# Mutating a minibinder against a Pseudomonas replication protein A domain

A methionine at the very start of the target chain offers a long, flexible, nonpolar side chain to an approaching binder. The site around it combines hydrophobic helix surfaces, charged residues and a serine-bearing loop. The target is a Replication protein A C-terminal domain-containing protein from Pseudomonas, and the sequence here may represent only one domain.

Target sequence: MLKRAKKAILDSGDFLPQDQIAQRLGLPPTTLKAALDEWETEGHIFSIQDSGCSLFPTYVFQDRTEHGPMPELTAILDVLRTKKDGWGIAFWFASSNGYIGGCRPQDVLFSDADKLLLAATDEVSGVTHG

Starting minibinder, 64 residues: SFVEENFDEILEKAPHYGISEDILRLLIREYGDDDARSPEELLDALRFEKNSPEFKEAYKKYLA

Predicted complex (target, then binder):
Amino acid sequence: MLKRAKKAILDSGDFLPQDQIAQRLGLPPTTLKAALDEWETEGHIFSIQDSGCSLFPTYVFQDRTEHGPMPELTAILDVLRTKKDGWGIAFWFASSNGYIGGCRPQDVLFSDADKLLLAATDEVSGVTHG
Amino acid sequence: SFVEENFDEILEKAPHYGISEDILRLLIREYGDDDARSPEELLDALRFEKNSPEFKEAYKKYLA
């Protein structure tokens, strides 16, 4: 069950290792590796662990020329991390969410970040919502 | 199994994930084995699977 769900995320193409993120963004791999390490330490991005490898979400980068995750992501992650690890956050971003009209959070991150912050706050509050 | 040992807690928490008891039991039946370490880890994954095409098809058969 959990293995099946993780495999679906891994097969989706939504998470990539550092070198493939660098290729997508058109950045030198060593430059991006240092940046990803710093962003994760500072709470600006999250990762999932698969077989000892860190994989990073592709959907937090809107533009090949941008050098960082969407800025509003930090507040959303600060809330989610009170209850969830990286895989829990990945599942939340990938799951249809009634608070945002049944959309997946990952699909509306750039258009509705303030609503996602409210949805994340609701997620960790323990109150049931459809 | 984890589910058998922790079912009462999983069931208690499921409504926070938008999962009814009937849906919970169907998800567990369809996807079986579990290596989760907490009810929350399980429920995060189950909510994700609830939206899969495979589960939607299983749910149609359940209602039939």

All structures and effects described here are computed predictions, evaluated at the interface rather than measured.

The starting binder engages mainly through helix 3. Its L42 and L46 touch target M1, F48 sits among hydrophobic target residues, and D44, R47 and E49 form salt bridges with target K84, E123 and R4, respectively. Each mutant is compared with the template, meaning the best design so far.

## 1. A36->F and E54->W

With A36->F in a loop and E54->W in helix 4, predicted affinity is essentially unchanged. Binder A36 only grazes target L2, whereas F36 rests against both M1 and L2. W54 makes fuller contact with target R4 than E54 does, and binder R37 gains a salt bridge to target D85. The added contacts bring no evident benefit, and neither mutation is kept.

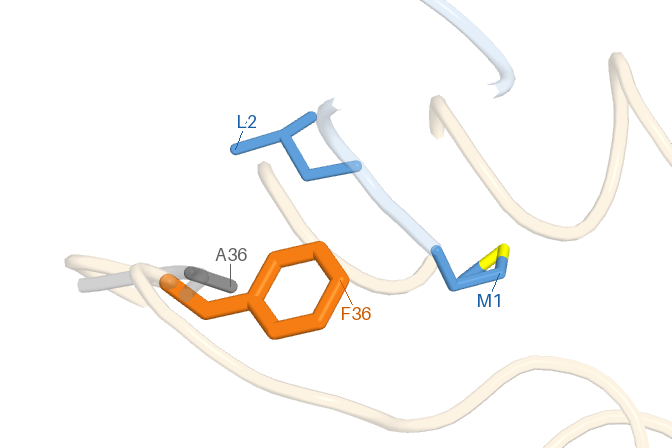
A36->F beside target M1 and L2, with the old side chain in gray, the new one in orange and target residues in blue. Throughout, dashed lines are the polar contacts of just the one model drawn; a bond that most other predictions lack is treated as absent in the text.

## 2. L46->Y

The helix 3 mutant L46->Y matches the template in silico. Both side chains lie against target M1, suggesting that an aromatic ring can stand in for leucine here. Elsewhere, binder H16 loses contact with target T128. L46 stays.

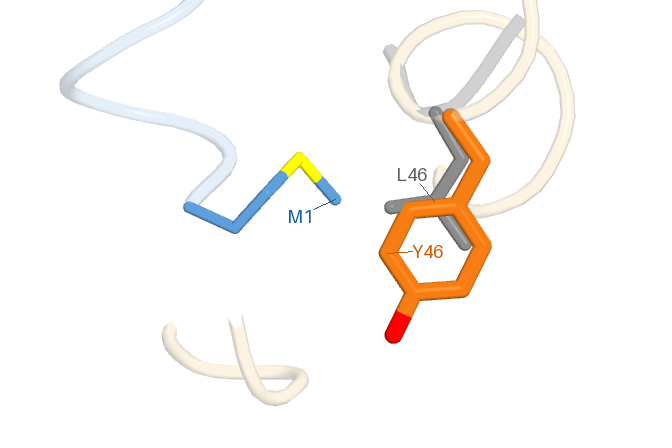
L46->Y beside target M1.

## 3. R47->H

R47->H, in helix 3, is predicted to bind far more weakly. Binder R47 forms a salt bridge with target E123, despite lying near the positive target K84. The mutant cannot be placed reliably on the target, so its contacts are unknown. Histidine is shorter and mostly neutral, and plausibly fails to maintain the bridge. The template keeps R47.

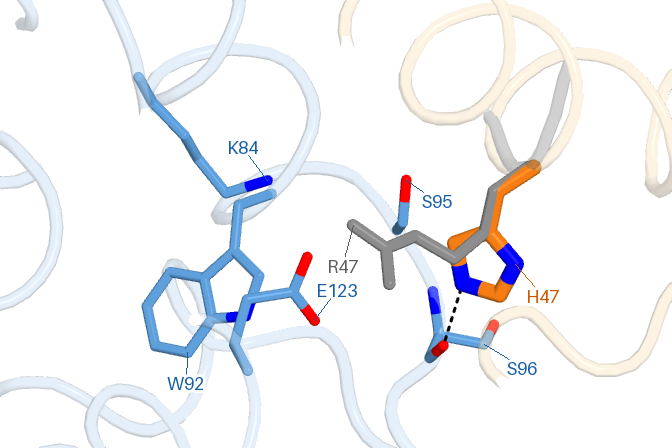
R47->H among target K84, W92, S95, S96 and E123.

## 4. Y17->R

Y17->R in helix 1 leaves predicted affinity about level. The tyrosine only brushes target K84 and E123, while the arginine brings a like charge close to K84. Binder H16 gains a hydrogen bond to the backbone of target D122, which may offset any repulsion, and binder A45 shifts from target L2 to M1. The mutation is dropped.

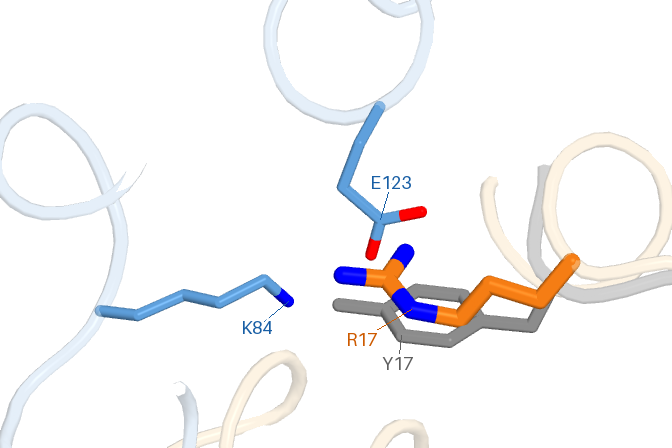
Y17->R near target K84 and E123.

## 5. E41->D

Shortening a helix 3 acid with E41->D makes little difference in silico. Aspartate loses the glutamate's contact with target L2 and remains near the negative target D85. Binder R37 gains a salt bridge to D85, perhaps compensating, while binder H16 and A45 lose contact with target T128 and L2, respectively. E41 remains.

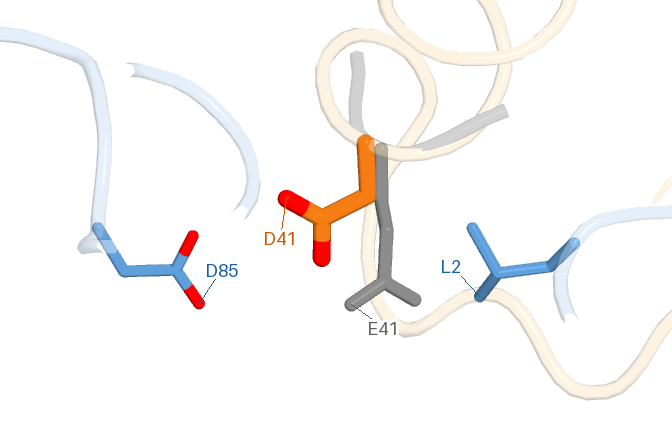
E41->D near target L2 and D85.

## 6. P15->M and D33->A

P15->M in helix 1, together with D33->A in a loop, is predicted to bind about as tightly as the template. Binder P15 skims target T128, and M15 finds no lasting partner. The backbone hydrogen bond between binder D33 and target M1 gives way to a faint contact. Binder Y17 gains a hydrogen bond to target E123 as other contacts come and go, in what appears to be an even exchange. Neither mutation is retained.

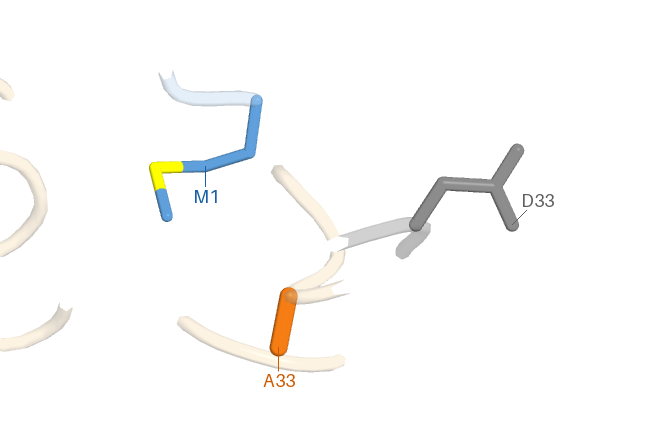
D33->A beside target M1, with the old binder overlaid on the new pose.

## 7. Y31->W and E54->M

Predicted affinity holds steady with Y31->W in helix 2 and E54->M in helix 4. Binder W31 covers target M1 and R4 as the tyrosine does, and M54 leans on R4, which E54 hardly reaches. Binder R37 pairs with target D85, while binder H16 leaves target T128. The larger ring seems to add little, and the template stands.

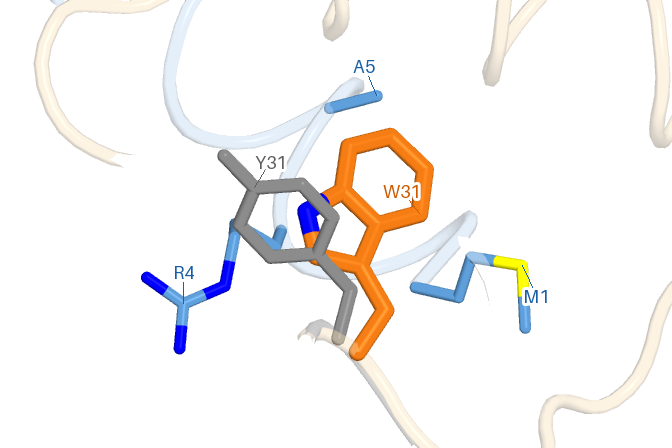
Y31->W beside target M1, R4 and A5.

## 8. H16->Q

The helix 1 mutant H16->Q performs on a par with the template in silico. Contact moves from target T128 to nearby G126, suggesting that this end of the target accommodates either polar side chain. H16 stays.

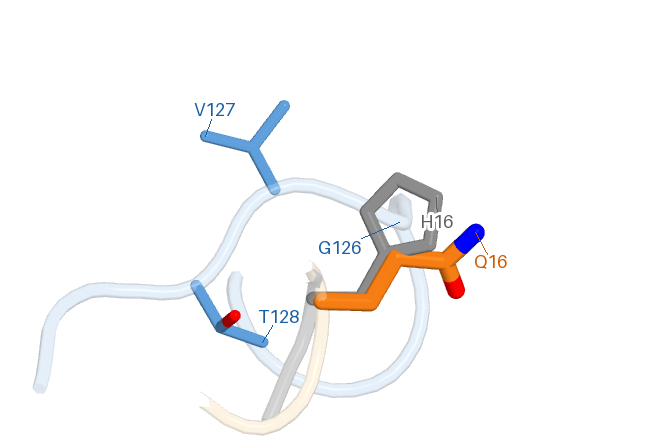
H16->Q near target G126, V127 and T128.

## 9. N51->Q

With N51->Q in helix 3, predicted affinity increases. Binder N51 only just reaches target S95 and S96. Glutamine forms hydrogen bonds with the backbone of target A94 and S96, and with the S96 side chain. Its extra methylene probably brings the amide within bonding distance of this polar edge. This mutant becomes the template.

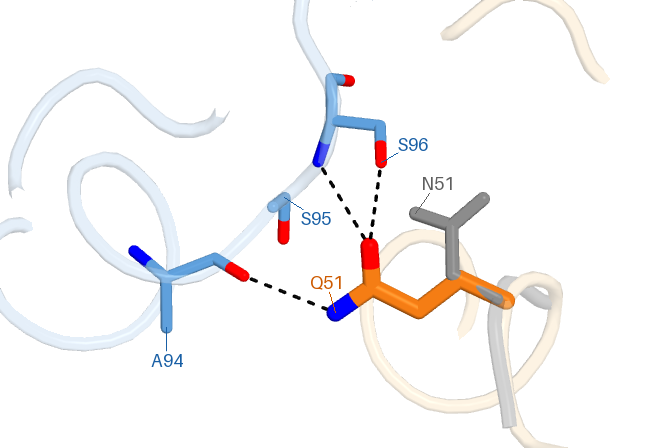
N51->Q beside target A94, S95 and S96.

## 10. D33->G and S52->M

The loop mutations D33->G and S52->M together outperform the template in silico. In this template, binder D33 only grazes target M1, as does G33, and neither S52 nor M52 has a steady target partner. Nearby, binder D35 takes over from D34 in hydrogen bonding to the backbone of target L2. Glycine may let the loop settle differently, but the contacts do not clearly explain the gain, and neither mutation can be credited alone. Both are carried forward.

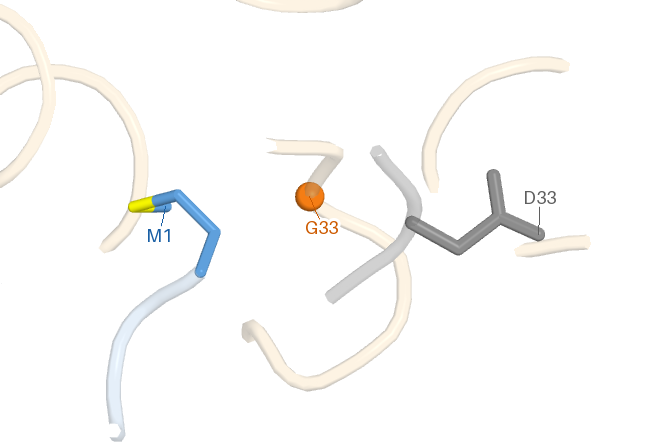
D33->G beside target M1, with the old binder superimposed on the new pose.

## 11. Q51->I

Predicted affinity decreases sharply with Q51->I in helix 3. Isoleucine still touches target S95, but its hydrocarbon side chain cannot make glutamine's hydrogen bonds to target A94 and S96. Binder H16 also loses its bond to the backbone of target D122. Taken with the asparagine result, this suggests that the position needs both reach and polarity. Q51 is retained.

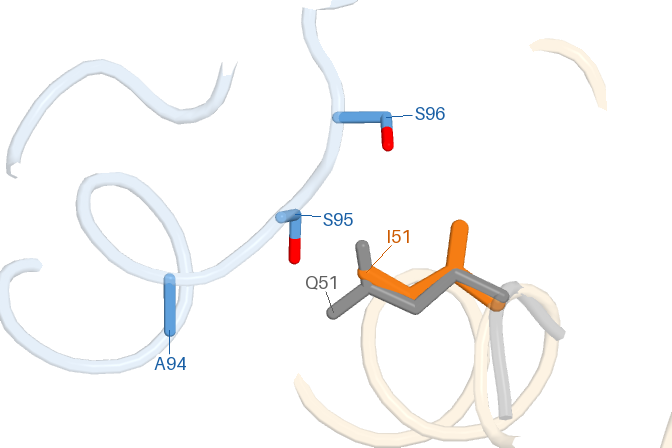
Q51->I beside target A94, S95 and S96.

## 12. E49->L

E49->L, in helix 3, is predicted to bind much more tightly. Binder E49 makes a salt bridge with target R4 and a hydrogen bond to the backbone of target A5. Leucine gives these up and nestles against target M1, R4 and A5. Binder D35 and M52 also gain contact with target M1 and R4, respectively. Covering this largely nonpolar patch, which likely includes the arginine's hydrocarbon stem, appears to be worth more than the charge pair. L49 joins the template.

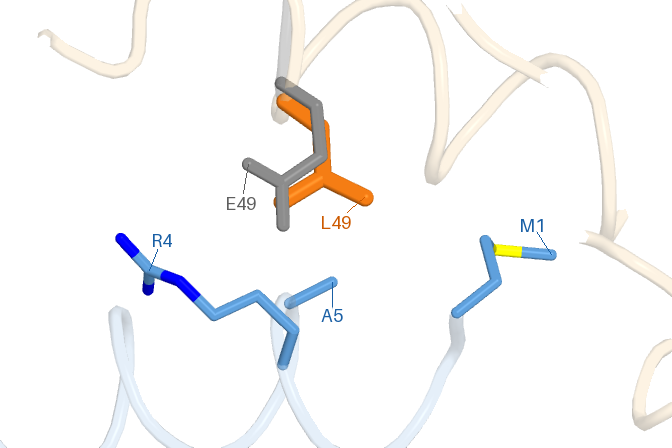
E49->L beside target M1, R4 and A5.

## 13. L49->Y

At the same position, L49->Y underperforms by a wide margin in silico. Tyrosine keeps leucine's partners and adds hydrogen bonds to the backbone of target M1 and A5. However, binder Y31 loses its backbone hydrogen bond and packing with M1, and binder A45 parts from target F91. The larger ring probably displaces its neighbors. L49 stays.

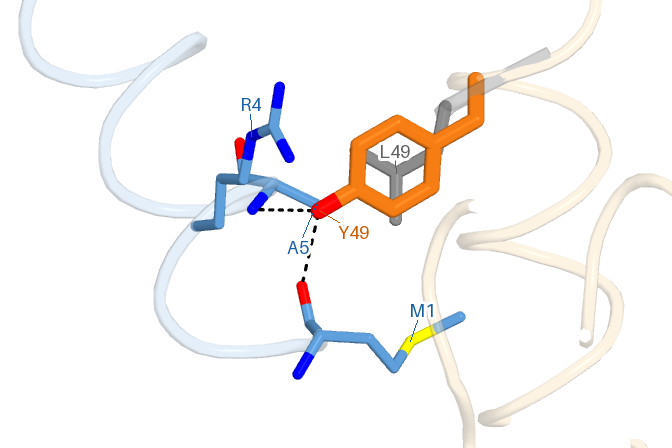
L49->Y beside target M1, R4 and A5.

## 14. K13->S

K13->S in helix 1 has no appreciable effect on predicted affinity. Neither side chain makes a persistent target contact, which likely explains why losing the charge matters so little. The mutation is not kept.

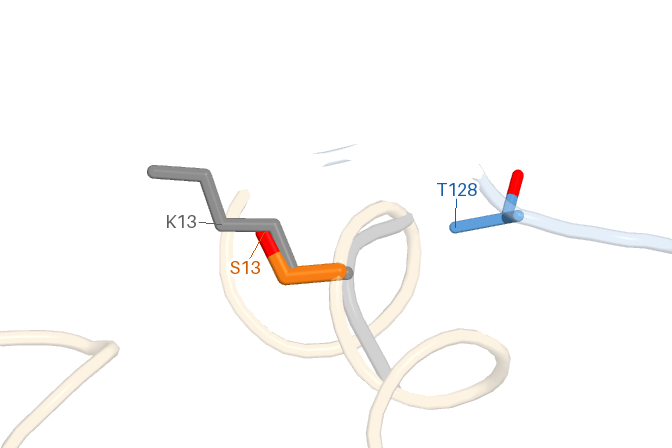
K13->S shown with target T128.

## 15. K13->Y

The K13->Y mutant comes out roughly even with the template in silico. Unlike lysine, the tyrosine reaches target V127, but apparently too lightly to matter. K13 remains.

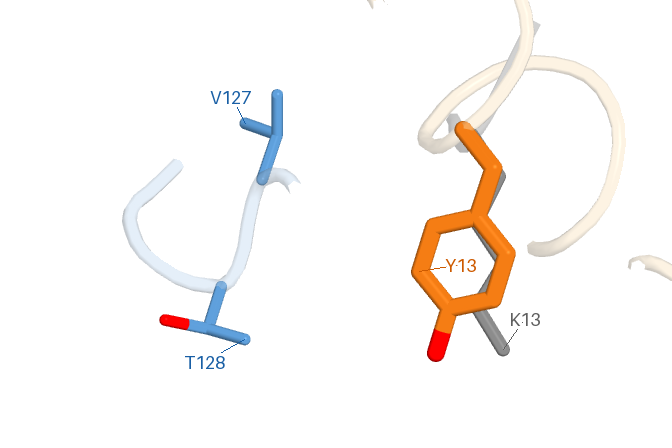
K13->Y shown with target V127 and T128.

## 16. F48->W

With F48->W in helix 3, predicted binding is about as strong as before. Both rings occupy the hydrophobic pocket formed by target A5, A8, I9, F91 and A94. Binder W48 adds hydrogen bonds with target A5 and S95, and binder M52 reaches target A8. The pocket seems to accept the larger aromatic without rewarding it, so F48 stays.

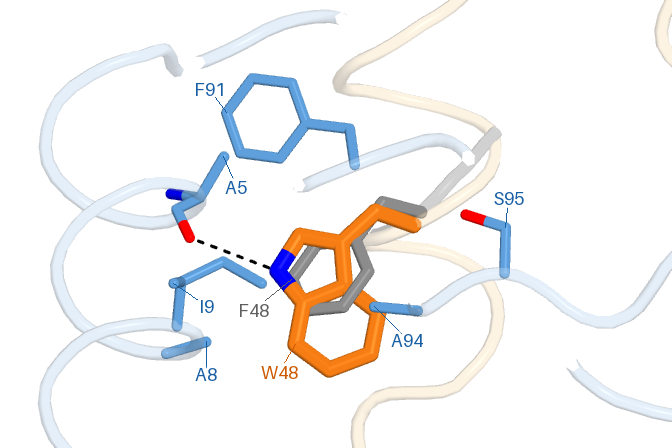
F48->W among target A5, A8, I9, F91, A94 and S95.

## 17. G33->I and F48->I

Combining G33->I in the loop with F48->I in helix 3 greatly decreases predicted affinity. Binder residue 33 only brushes target M1 either way. I48 retains target A5, F91 and A94 but loses A8 and I9. Binder H16 and Y31 also lose hydrogen bonds to target E123 and M1, respectively. An underfilled pocket is a plausible cause, but so is a stiffer loop, and this mutant cannot separate them. Both mutations are discarded.

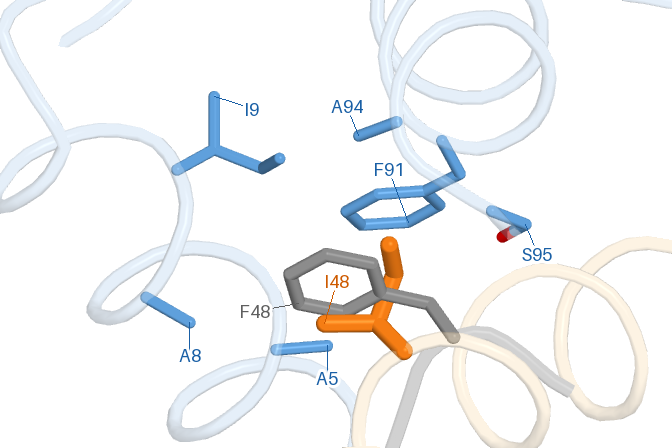
F48->I among target A5, A8, I9, F91, A94 and S95.

## The resulting design

The best design is mutant 12, which carries D33->G, E49->L, N51->Q and S52->M. It is predicted to bind far more tightly than the starting binder, with a confidently modelled interface.

Final sequence: SFVEENFDEILEKAPHYGISEDILRLLIREYGGDDARSPEELLDALRFLKQMPEFKEAYKKYLA

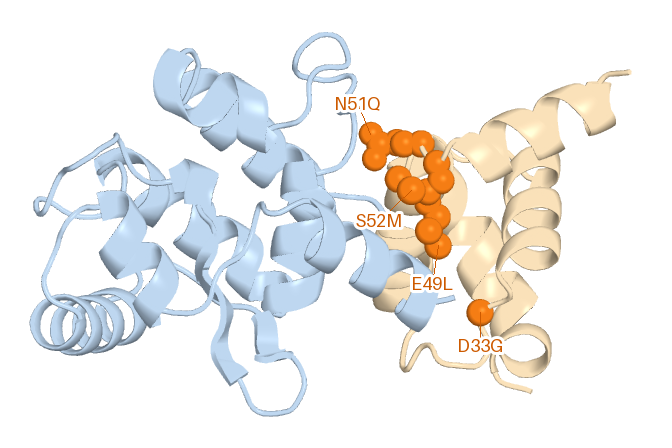
The final complex, with the target in pale blue, the binder in pale orange and side chains that differ from the start as orange spheres.

## What this target wants from a binder

The predictions favor an interface carried by binder helix 3. Position 48 suits an aromatic ring, phenylalanine or tryptophan, that reaches target A8 and I9. Position 49 does best with a medium-sized nonpolar side chain, leucine, against target M1, R4 and A5. Position 51 favors glutamine, an amide long enough to bond with target A94 and S96, and position 47 favors arginine paired with target E123. Around this core, binder Y31, D35, L42, A45 and L46 enclose target M1. Binder G33 and M52 are supported only as a pair.

The predictions argue against histidine at binder position 47, glutamate or tyrosine at 49, isoleucine at 51, and isoleucines at 33 and 48 together. The helix 1 mutations tried, and larger rings at 31, 36, 46 and 54, leave predicted affinity about the same.